How does a binder grip a surface that mixes small hydrophobic side chains, exposed backbone and charges of both signs? Every polar group it buries gives up water and needs a new partner, while the nonpolar parts need a close fit. That is the problem at this site on a nicotinamidase-related amidase, and our binder is a nanobody.

The target sequence: MDKTALLIIDMQKDFVLQDAPWCIAGAHVTIPIIKKVLNVFREKKLPVFHIIRHYREDGSDVELPRRERFLAGTKIVVPGTEGAEVVDELAPEDGEYVVVKQRYSAFFMTELVLLLTRLGIETVVITGTQDPNCVRATAYDAISYDYKVTLISDATSSTTDEIHRQNLRDMAGIGVELMTSDQLIEDLS

The starting nanobody: QVQLQESGGGLVQAGGSLRLSCAASGSISDAVVVGWYRQAPGKLRELVAAIRSSGVTVYADSVKGRFTISRDNAKNTVYLQMNSLKAEDTAVYYCNARYQRGDRGISYWGQGTQVTVSS

Backbone model:
């Protein structure tokens, strides 16, 4: 209960907002659901982690499959740009953690394990985008680190509902617990 | 290239009801999500309600239990039934349809319809 942290993955303007260069069509409608969960974590003073992706403007840290698109088009999630910011509705507050990653998993070459370990966290609650990518990679790594993993099924998103459902099914198959936002909030009461 | 046309706005007393309609020029069954946003004077545009291609609905907490989104794919129309209206529901309401074109999500917006709730 008190050993639970919220992860909010990649809810950055470049991935979420209308007309954003790398907009994920299903992401925007999850904002009010994630906000509801976030408000409960804030009210209960449970740890919140905003997991954000940054790329250097020169593309030197972009993974190979994305590098051509990044360099040829609008450069996304460059530190200091508006596009790299978390959407206004979910903006980080003082005392919340911001963990920067350059790859899919929030655990890959980041401080996340250190912070979760120092806080004595046993359960991670996952929200954000996108189910087959950063959400899935993070959930799989969390399972591998022996965290209990709860994924909030109405607070994650993908490019289609079919991709959303299939990835949730696969994650549940390896021990990720699926809850709705309402179920989680009731459990935290 | 989807055109969206809202209708059904107007003036209503608090506690009353309105039904908004959004007619689309293209298929809404192909949209990832279709829904309603609103913008009050001096505020940012916010999501009110949405319905995914699967039929799953999403509501802002401020309207849950009072508003109901539905759609008629044969008519390419999405509806918002607004009951128990409050003064804070006063806003311009916009229909939105979001599509995935390859690796990019693309939105189309209507021009908006005014809803005014008087006390």
């Amino acid at each position: 209960m008190d050993k639970t942290a919220l992860l909010i993955i990649d809810m950055q303007k470049d991935f979420v907002l209308q007309d954003a260069p790398w907009c994920i069509a299903g992401a925007h409608v999850t904002i009010p659901i994630i906000k509801k969960v976030l408000n409960v974590f804030r009210e209960k003073k449970l740890p919140v982690f905003h997991i954000i992706r940054h790329y250097r403007e020169d593309g030197s840290d972009v993974e190979l499959p994305r590098r051509e698109r990044f360099l040829a088009g609008t450069k996304i999630v460059v530190p200091g740009t508006e596009g790299a910011e978390v959407v206004d509705e979910l903006a980080p507050e003082d005392g919340e953690y911001v963990v920067v990653k350059q790859r899919y998993s929030a655990f890959f070459m980041t401080e996340l394990v250190l912070l979760l370990t120092r806080l004595g966290i046993e359960t991670v609650v996952i929200t954000g985008t996108q189910d087959p990518n950063c959400v899935r990679a993070t959930a799989y790594d969390a399972i591998s680190y022996d965290y209990k993993v709860t994924l909030i099924s109405d607070a994650t998103s993908s490019t289609t509902d079919e991709i959303h459902r299939q990835n949730l099914r696969d994650m549940a198959g390896i021990g990720v617990e699926l809850m709705t936002s309402d179920q989680l909030i009731e459990d935290l009461s | 290239q989807v055109q969206l046309q809202e209708s059904g706005g107007g003036l209503v007393q608090a506690g009353g009801s309105l039904r908004l309609s959004c007619a689309a020029s293209g298929s809404i069954s192909d949209a990832v999500v279709v829904g309603w946003y609103r913008q009050a004077p001096g505020k940012l545009r916010e999501l009110v309600a949405a319905i995914r291609s699967s039929g799953v609905t999403v509501y802002a907490d401020s309207v849950k239990g009072r508003f109901t989104i539905s759609r008629d794919n044969a008519k390419n129309t999405v509806y918002l039934q607004m009951n128990s209206l409050k003064a804070e529901d006063t806003a311009v309401y916009y229909c939105n349809a979001r599509y995935q074109r390859g690796d990019r999500g693309i939105s189309y917006w209507g021009q908006g319809t005014q809803v005014t709730v008087s006390s």

Nothing here is measured; every structure and effect comes from computational prediction. Numbering runs sequentially along each chain, rather than by an antibody scheme.

At the outset, the nanobody's CDR2 meets target D161, while its framework lies against the helix carrying target H28, V29 and P32. CDR3 follows the target loop from Q18 to A25 and reaches target R69. Each step modifies the baseline, meaning the best design so far.

We begin with V58->L/D103->E, under which predicted binding is essentially preserved. The leucine trades target I33 for V29. The glutamate keeps the salt bridge to target R69, though the backbone hydrogen bond there goes. These look like roughly even exchanges, and the baseline stays.

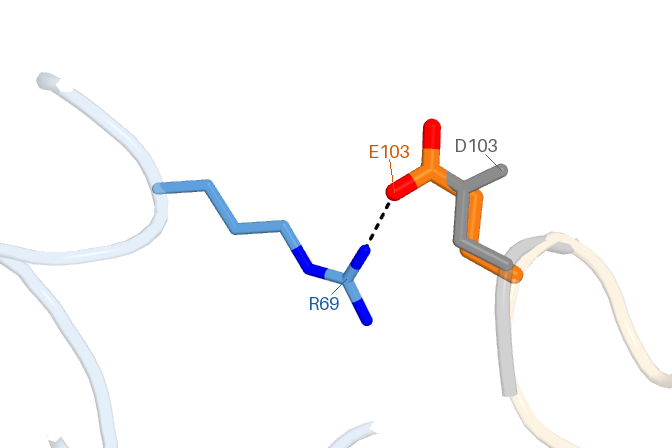
D103->E beside target R69, with the old side chain gray, the new one orange and target residues blue. In every panel, a dashed line is a polar contact in that particular model; a bond that most other predictions lack is treated as absent in the text.

Next, S53->R/S54->F/R104->Q makes the predicted interaction far weaker, with no reliable placement of the nanobody. Its S54 had hydrogen-bonded to target D161, which a phenylalanine side chain cannot do. Added bulk in CDR2 may also hurt, but we cannot separate the replacements.

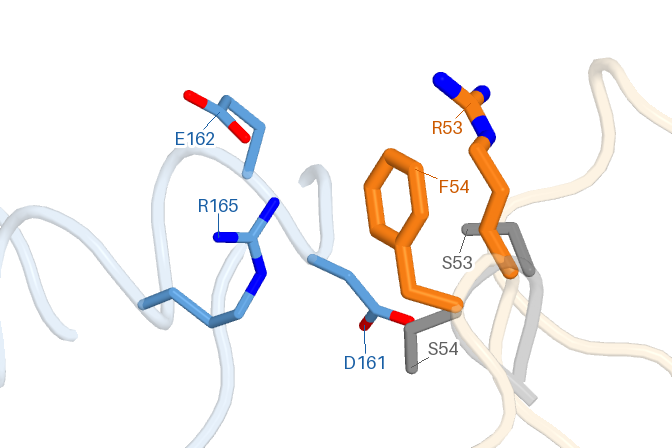
S54->F and S53->R near target D161, E162 and R165.

Should R52->Y/R98->V/G105->F be adopted, the target is expected to be held far more weakly. Again no dependable complex emerges. The replacements remove a salt bridge to target D161 and side-chain hydrogen bonds to the backbone of target V16 and A25, and put a ring where glycine met target C23. Any of these could contribute.

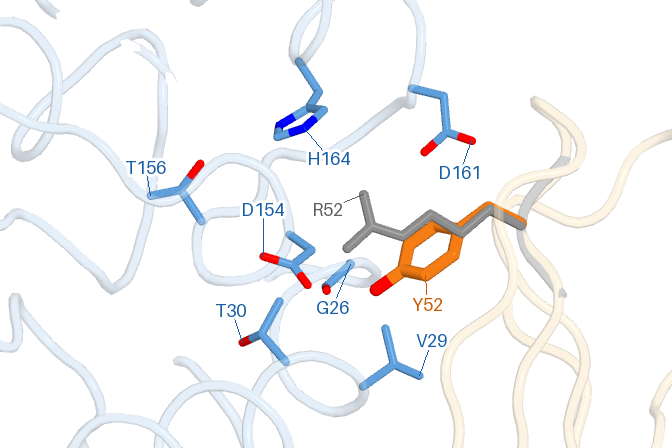
R52->Y, laid onto the earlier design's pose, near target V29, D154, T156 and D161.

Under R52->H/G105->S, modelled binding is severely impaired, and the binding geometry is uncertain. Histidine is shorter than arginine and mostly neutral, a poor substitute in the salt bridge to target D161. Serine may also disturb the backbone pairing with target C23. We still have our original baseline.

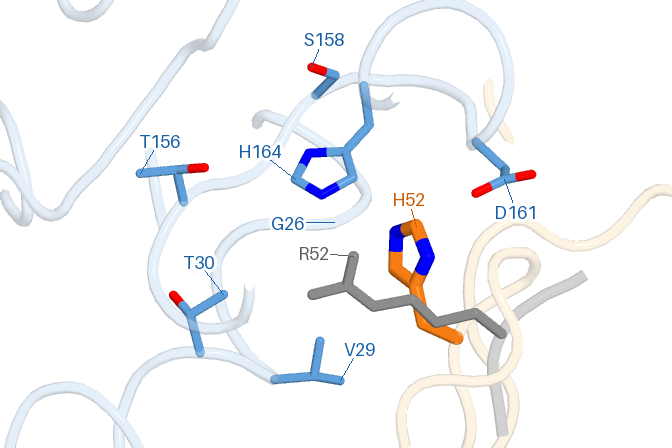
R52->H near target V29, T156, D161 and H164.

Relative to that baseline, V56->I/R98->I makes the predicted interaction stronger. Binder V56 had no consistent partner, whereas the longer isoleucine reaches target D154. Position 98 gives up its hydrogen bonds to target backbone and nestles against target Q18, A25 and H28, while binder N96 gains a hydrogen bond to Q18. Closer fit plausibly helps, and both replacements carry forward.

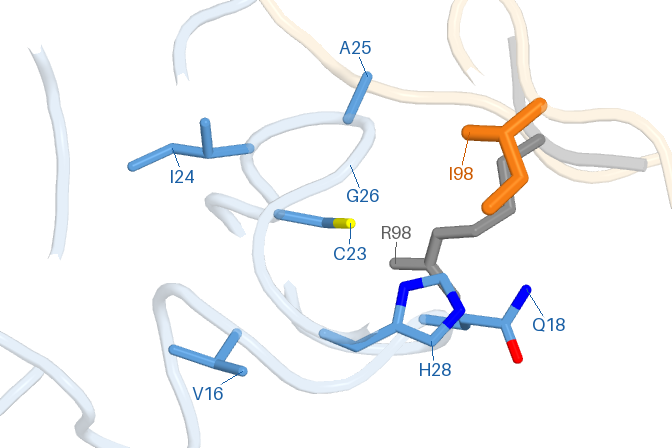
R98->I among target V16, Q18, A25 and H28.

With R52->Y/S54->N, we expect the target to be held much more weakly. In this baseline, binder R52 hydrogen-bonds to the backbone of target D154 and T156; tyrosine bonds to that of G26 instead. The asparagine gains a bond to target D161, but binder N96 and R104 lose theirs to target Q18 and D19. Perhaps the ring shifts the whole fit. We keep neither replacement.

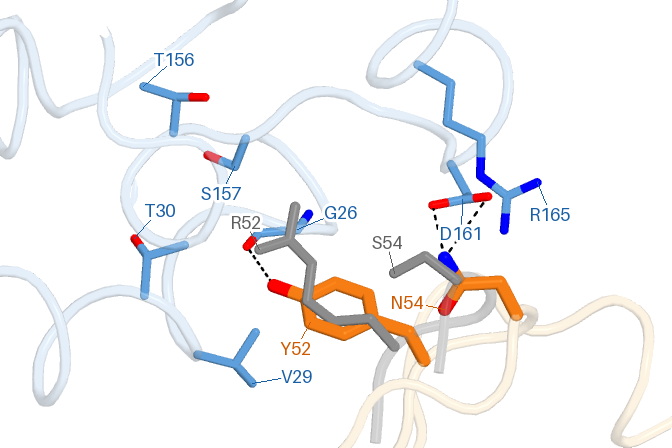
R52->Y and S54->N near target G26, V29, T156 and D161.

Under T57->I/I98->E/Y99->W, predicted binding is greatly improved. The glutamate stays against target A25 and adds a hydrogen bond to the backbone of G26, where an amide NH would suit a carboxylate. Binder position 57 still has no steady partner, and 99 still only grazes target A25. Glutamate is the tempting explanation, but the others could help by shaping the nanobody. All three enter the baseline.

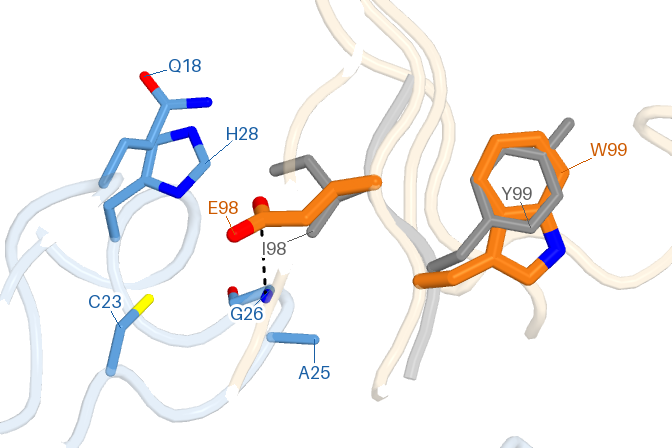
I98->E and Y99->W near target Q18, A25, G26 and H28.

Now R52->Q/S54->T makes the computed interaction stronger. Glutamine keeps the contact with target V29 but drops arginine's bonds to the backbone of D154 and T156. Threonine rests against target H164, where serine touched D161. So the design improves with fewer hydrogen bonds, possibly because a neutral side chain is cheaper to bury beside valine. This pair joins the baseline.

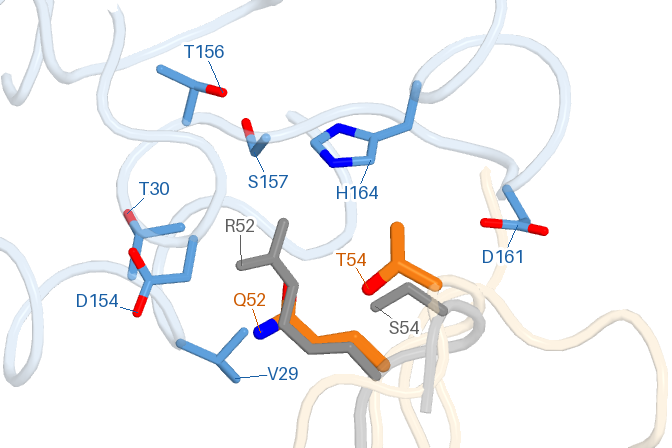
R52->Q and S54->T near target V29, D154, T156, D161 and H164.

Should we adopt N96->H/Q100->Y/R104->I, the target is predicted to be held far more weakly. Histidine retains the bond to target Q18, and tyrosine the one to the backbone of A25. Isoleucine, however, touches target R69 and gives up the bonds to the backbone of D19 and A20. Binder D103 and S107 also lose hydrogen bonds, suggesting a wider disturbance of CDR3, and the baseline stands.

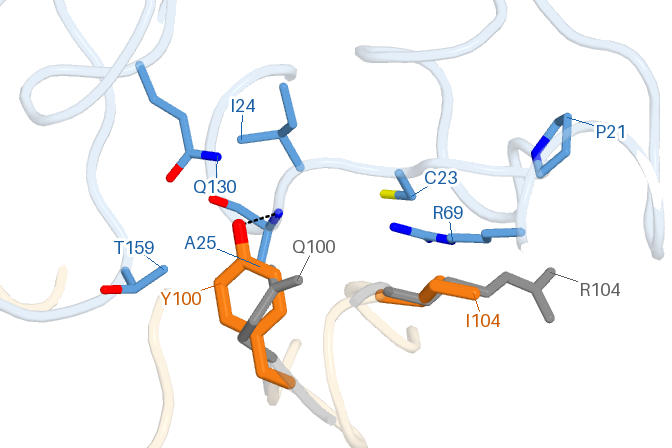
Q100->Y and R104->I near target I24, A25, R69 and T159.

Under T54->S/E98->Q, predicted binding is impaired. Serine returns from target H164 to D161, and binder A50 loses touch with target V29. Glutamine makes the same contacts as glutamate, with target A25 and G26. The loss could reflect the missing methyl, the missing charge or both, so we retain threonine and glutamate.

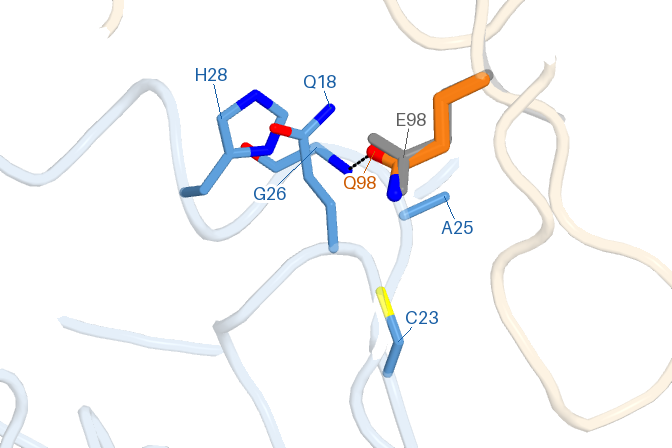
E98->Q near target A25, G26 and H28.

T54->S/R104->E makes the modelled interaction far weaker than the baseline's. Serine makes the same shift, while glutamate loses arginine's bonds to the backbone of target D19 and A20 and merely brushes C23. A carboxylate cannot donate to backbone carbonyls, and it may be repelled by D19. Still, the cost belongs to the pair, which we leave behind.

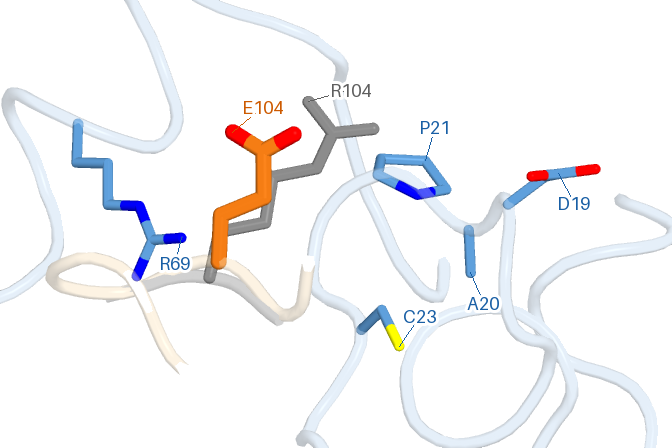
R104->E near target D19, A20 and C23.

If S53->D/D103->E is adopted, the predicted hold on the target is much weaker. Binder S53 only skirted the target stretch from S158 to D161; aspartate presses against T160 and D161, bonding to the latter's backbone. The glutamate forms a salt bridge with target R69. Since D103->E appeared earlier without net harm, suspicion falls on placing one acid beside another. The baseline is unchanged.

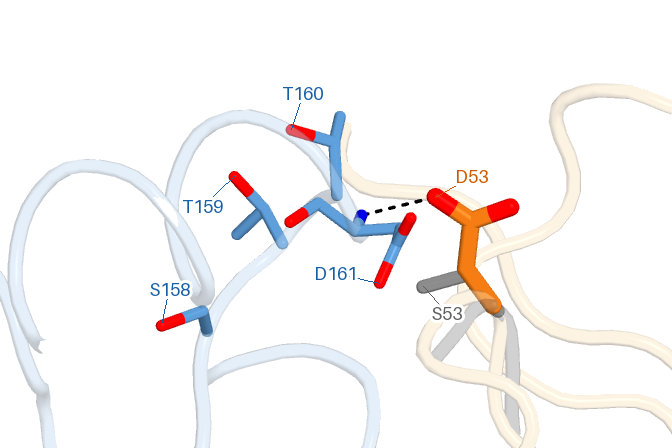
S53->D beside target S158, T159, T160 and D161.

Under A50->T/S53->N/G105->R, computed binding is badly impaired, and no trustworthy arrangement is found. All three side chains grow, including those at positions that lay against target V29 and paired with the backbone of C23. Crowding is plausible, but we have no reliable contacts to check, and nothing carries forward.

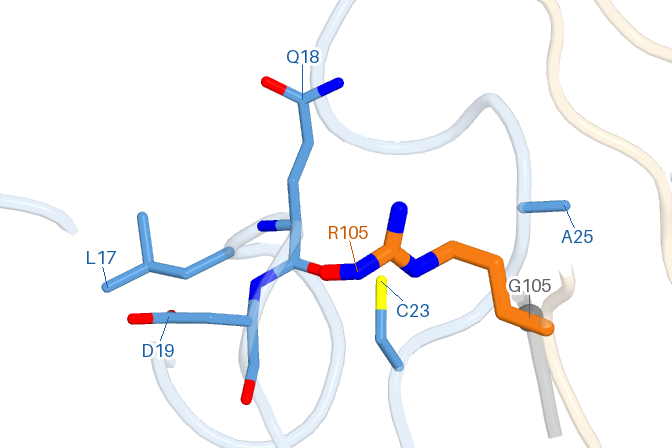
G105->R near target Q18, D19, C23 and A25.

S53->T/R104->E/G105->M makes the predicted interaction neither appreciably stronger nor weaker. Threonine touches target T160, and glutamate has no lasting partner. Methionine gives up glycine's backbone bond but lies along target Q18, C23 and A25. New contacts may offset the lost bonds, so neither R104 nor G105 is indispensable in the nanobody. With no clear gain, the baseline stays.

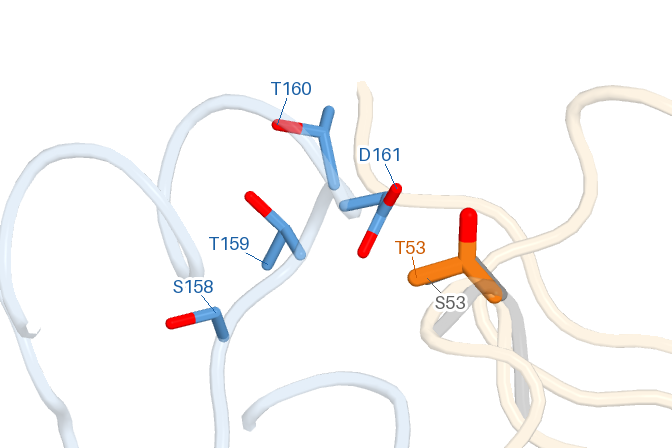
S53->T beside target S158, T159, T160 and D161.

Should S53->F/G105->Y/S107->N be adopted, the target is expected to be held far more weakly. Phenylalanine spreads over target S158, T160, D161 and H164, and tyrosine covers C23 and A25. But the backbone bond to C23 disappears, and asparagine loses serine's bond to target Q18. Rigid rings may fit less readily than threonine and methionine, though the contacts do not settle it.

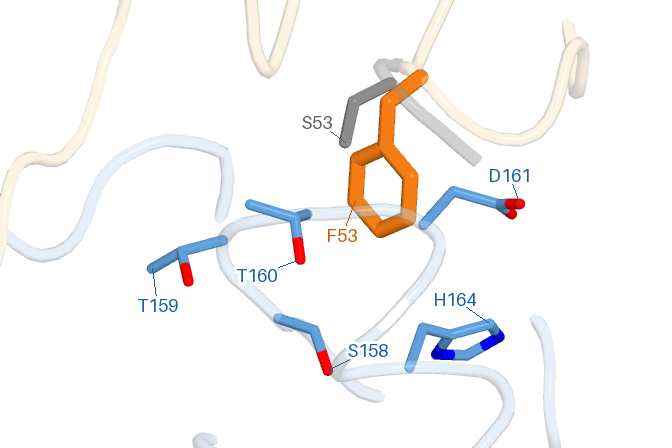
S53->F near target S158, T160, D161 and H164.

The best design overall therefore carries R52->Q/S54->T/V56->I/T57->I/R98->E/Y99->W. It is predicted to bind far better than the start, with a confidently modelled interface.

Its sequence: QVQLQESGGGLVQAGGSLRLSCAASGSISDAVVVGWYRQAPGKLRELVAAIQSTGIIVYADSVKGRFTISRDNAKNTVYLQMNSLKAEDTAVYYCNAEWQRGDRGISYWGQGTQVTVSS

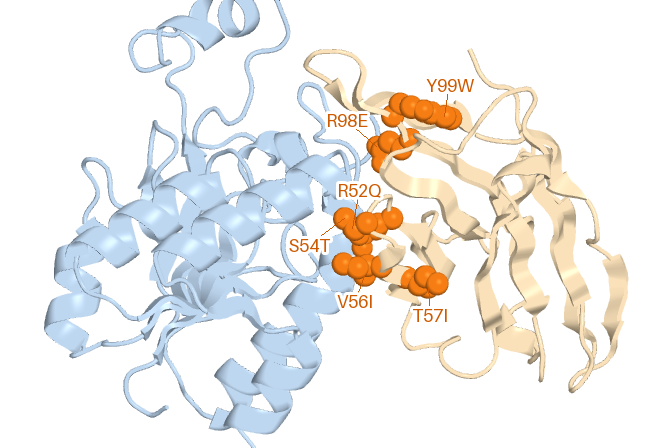
The final complex, with the target pale blue, the nanobody pale orange and side chains that differ from the start as orange spheres.

So what does this target want? The predictions favor a snug, largely nonpolar cover for its helix: binder V33, L47, A50 and Q52 around target V29, V58 against P32 and I33, and Y37 hydrogen-bonding to H28. In CDR2 they favor neutral glutamine at 52 and threonine at 54, along with isoleucine at 56 reaching target D154.

Along the target's loop, they favor well-placed hydrogen-bonding groups. Binder E98 meets the backbone of target G26, Q100 that of A25, and G105 that of C23, while N96 and S107 engage target Q18. Binder R104 bonds to the backbone of target D19 and A20, although it can be traded away alongside other changes, and D103 sits against target R69. I57 and W99 belong to the favored design without an evident contact role.

The predictions discourage rings at binder positions 52 and 105, a return to serine at 54, and bulk or charge at 53, where only serine and threonine appear in designs that hold up. Because replacements always come in groups, these preferences remain inferences. Throughout, extra contacts alone are a poor guide to predicted binding; what seems to count is whether a side chain suits its surroundings without unsettling the rest of the interface.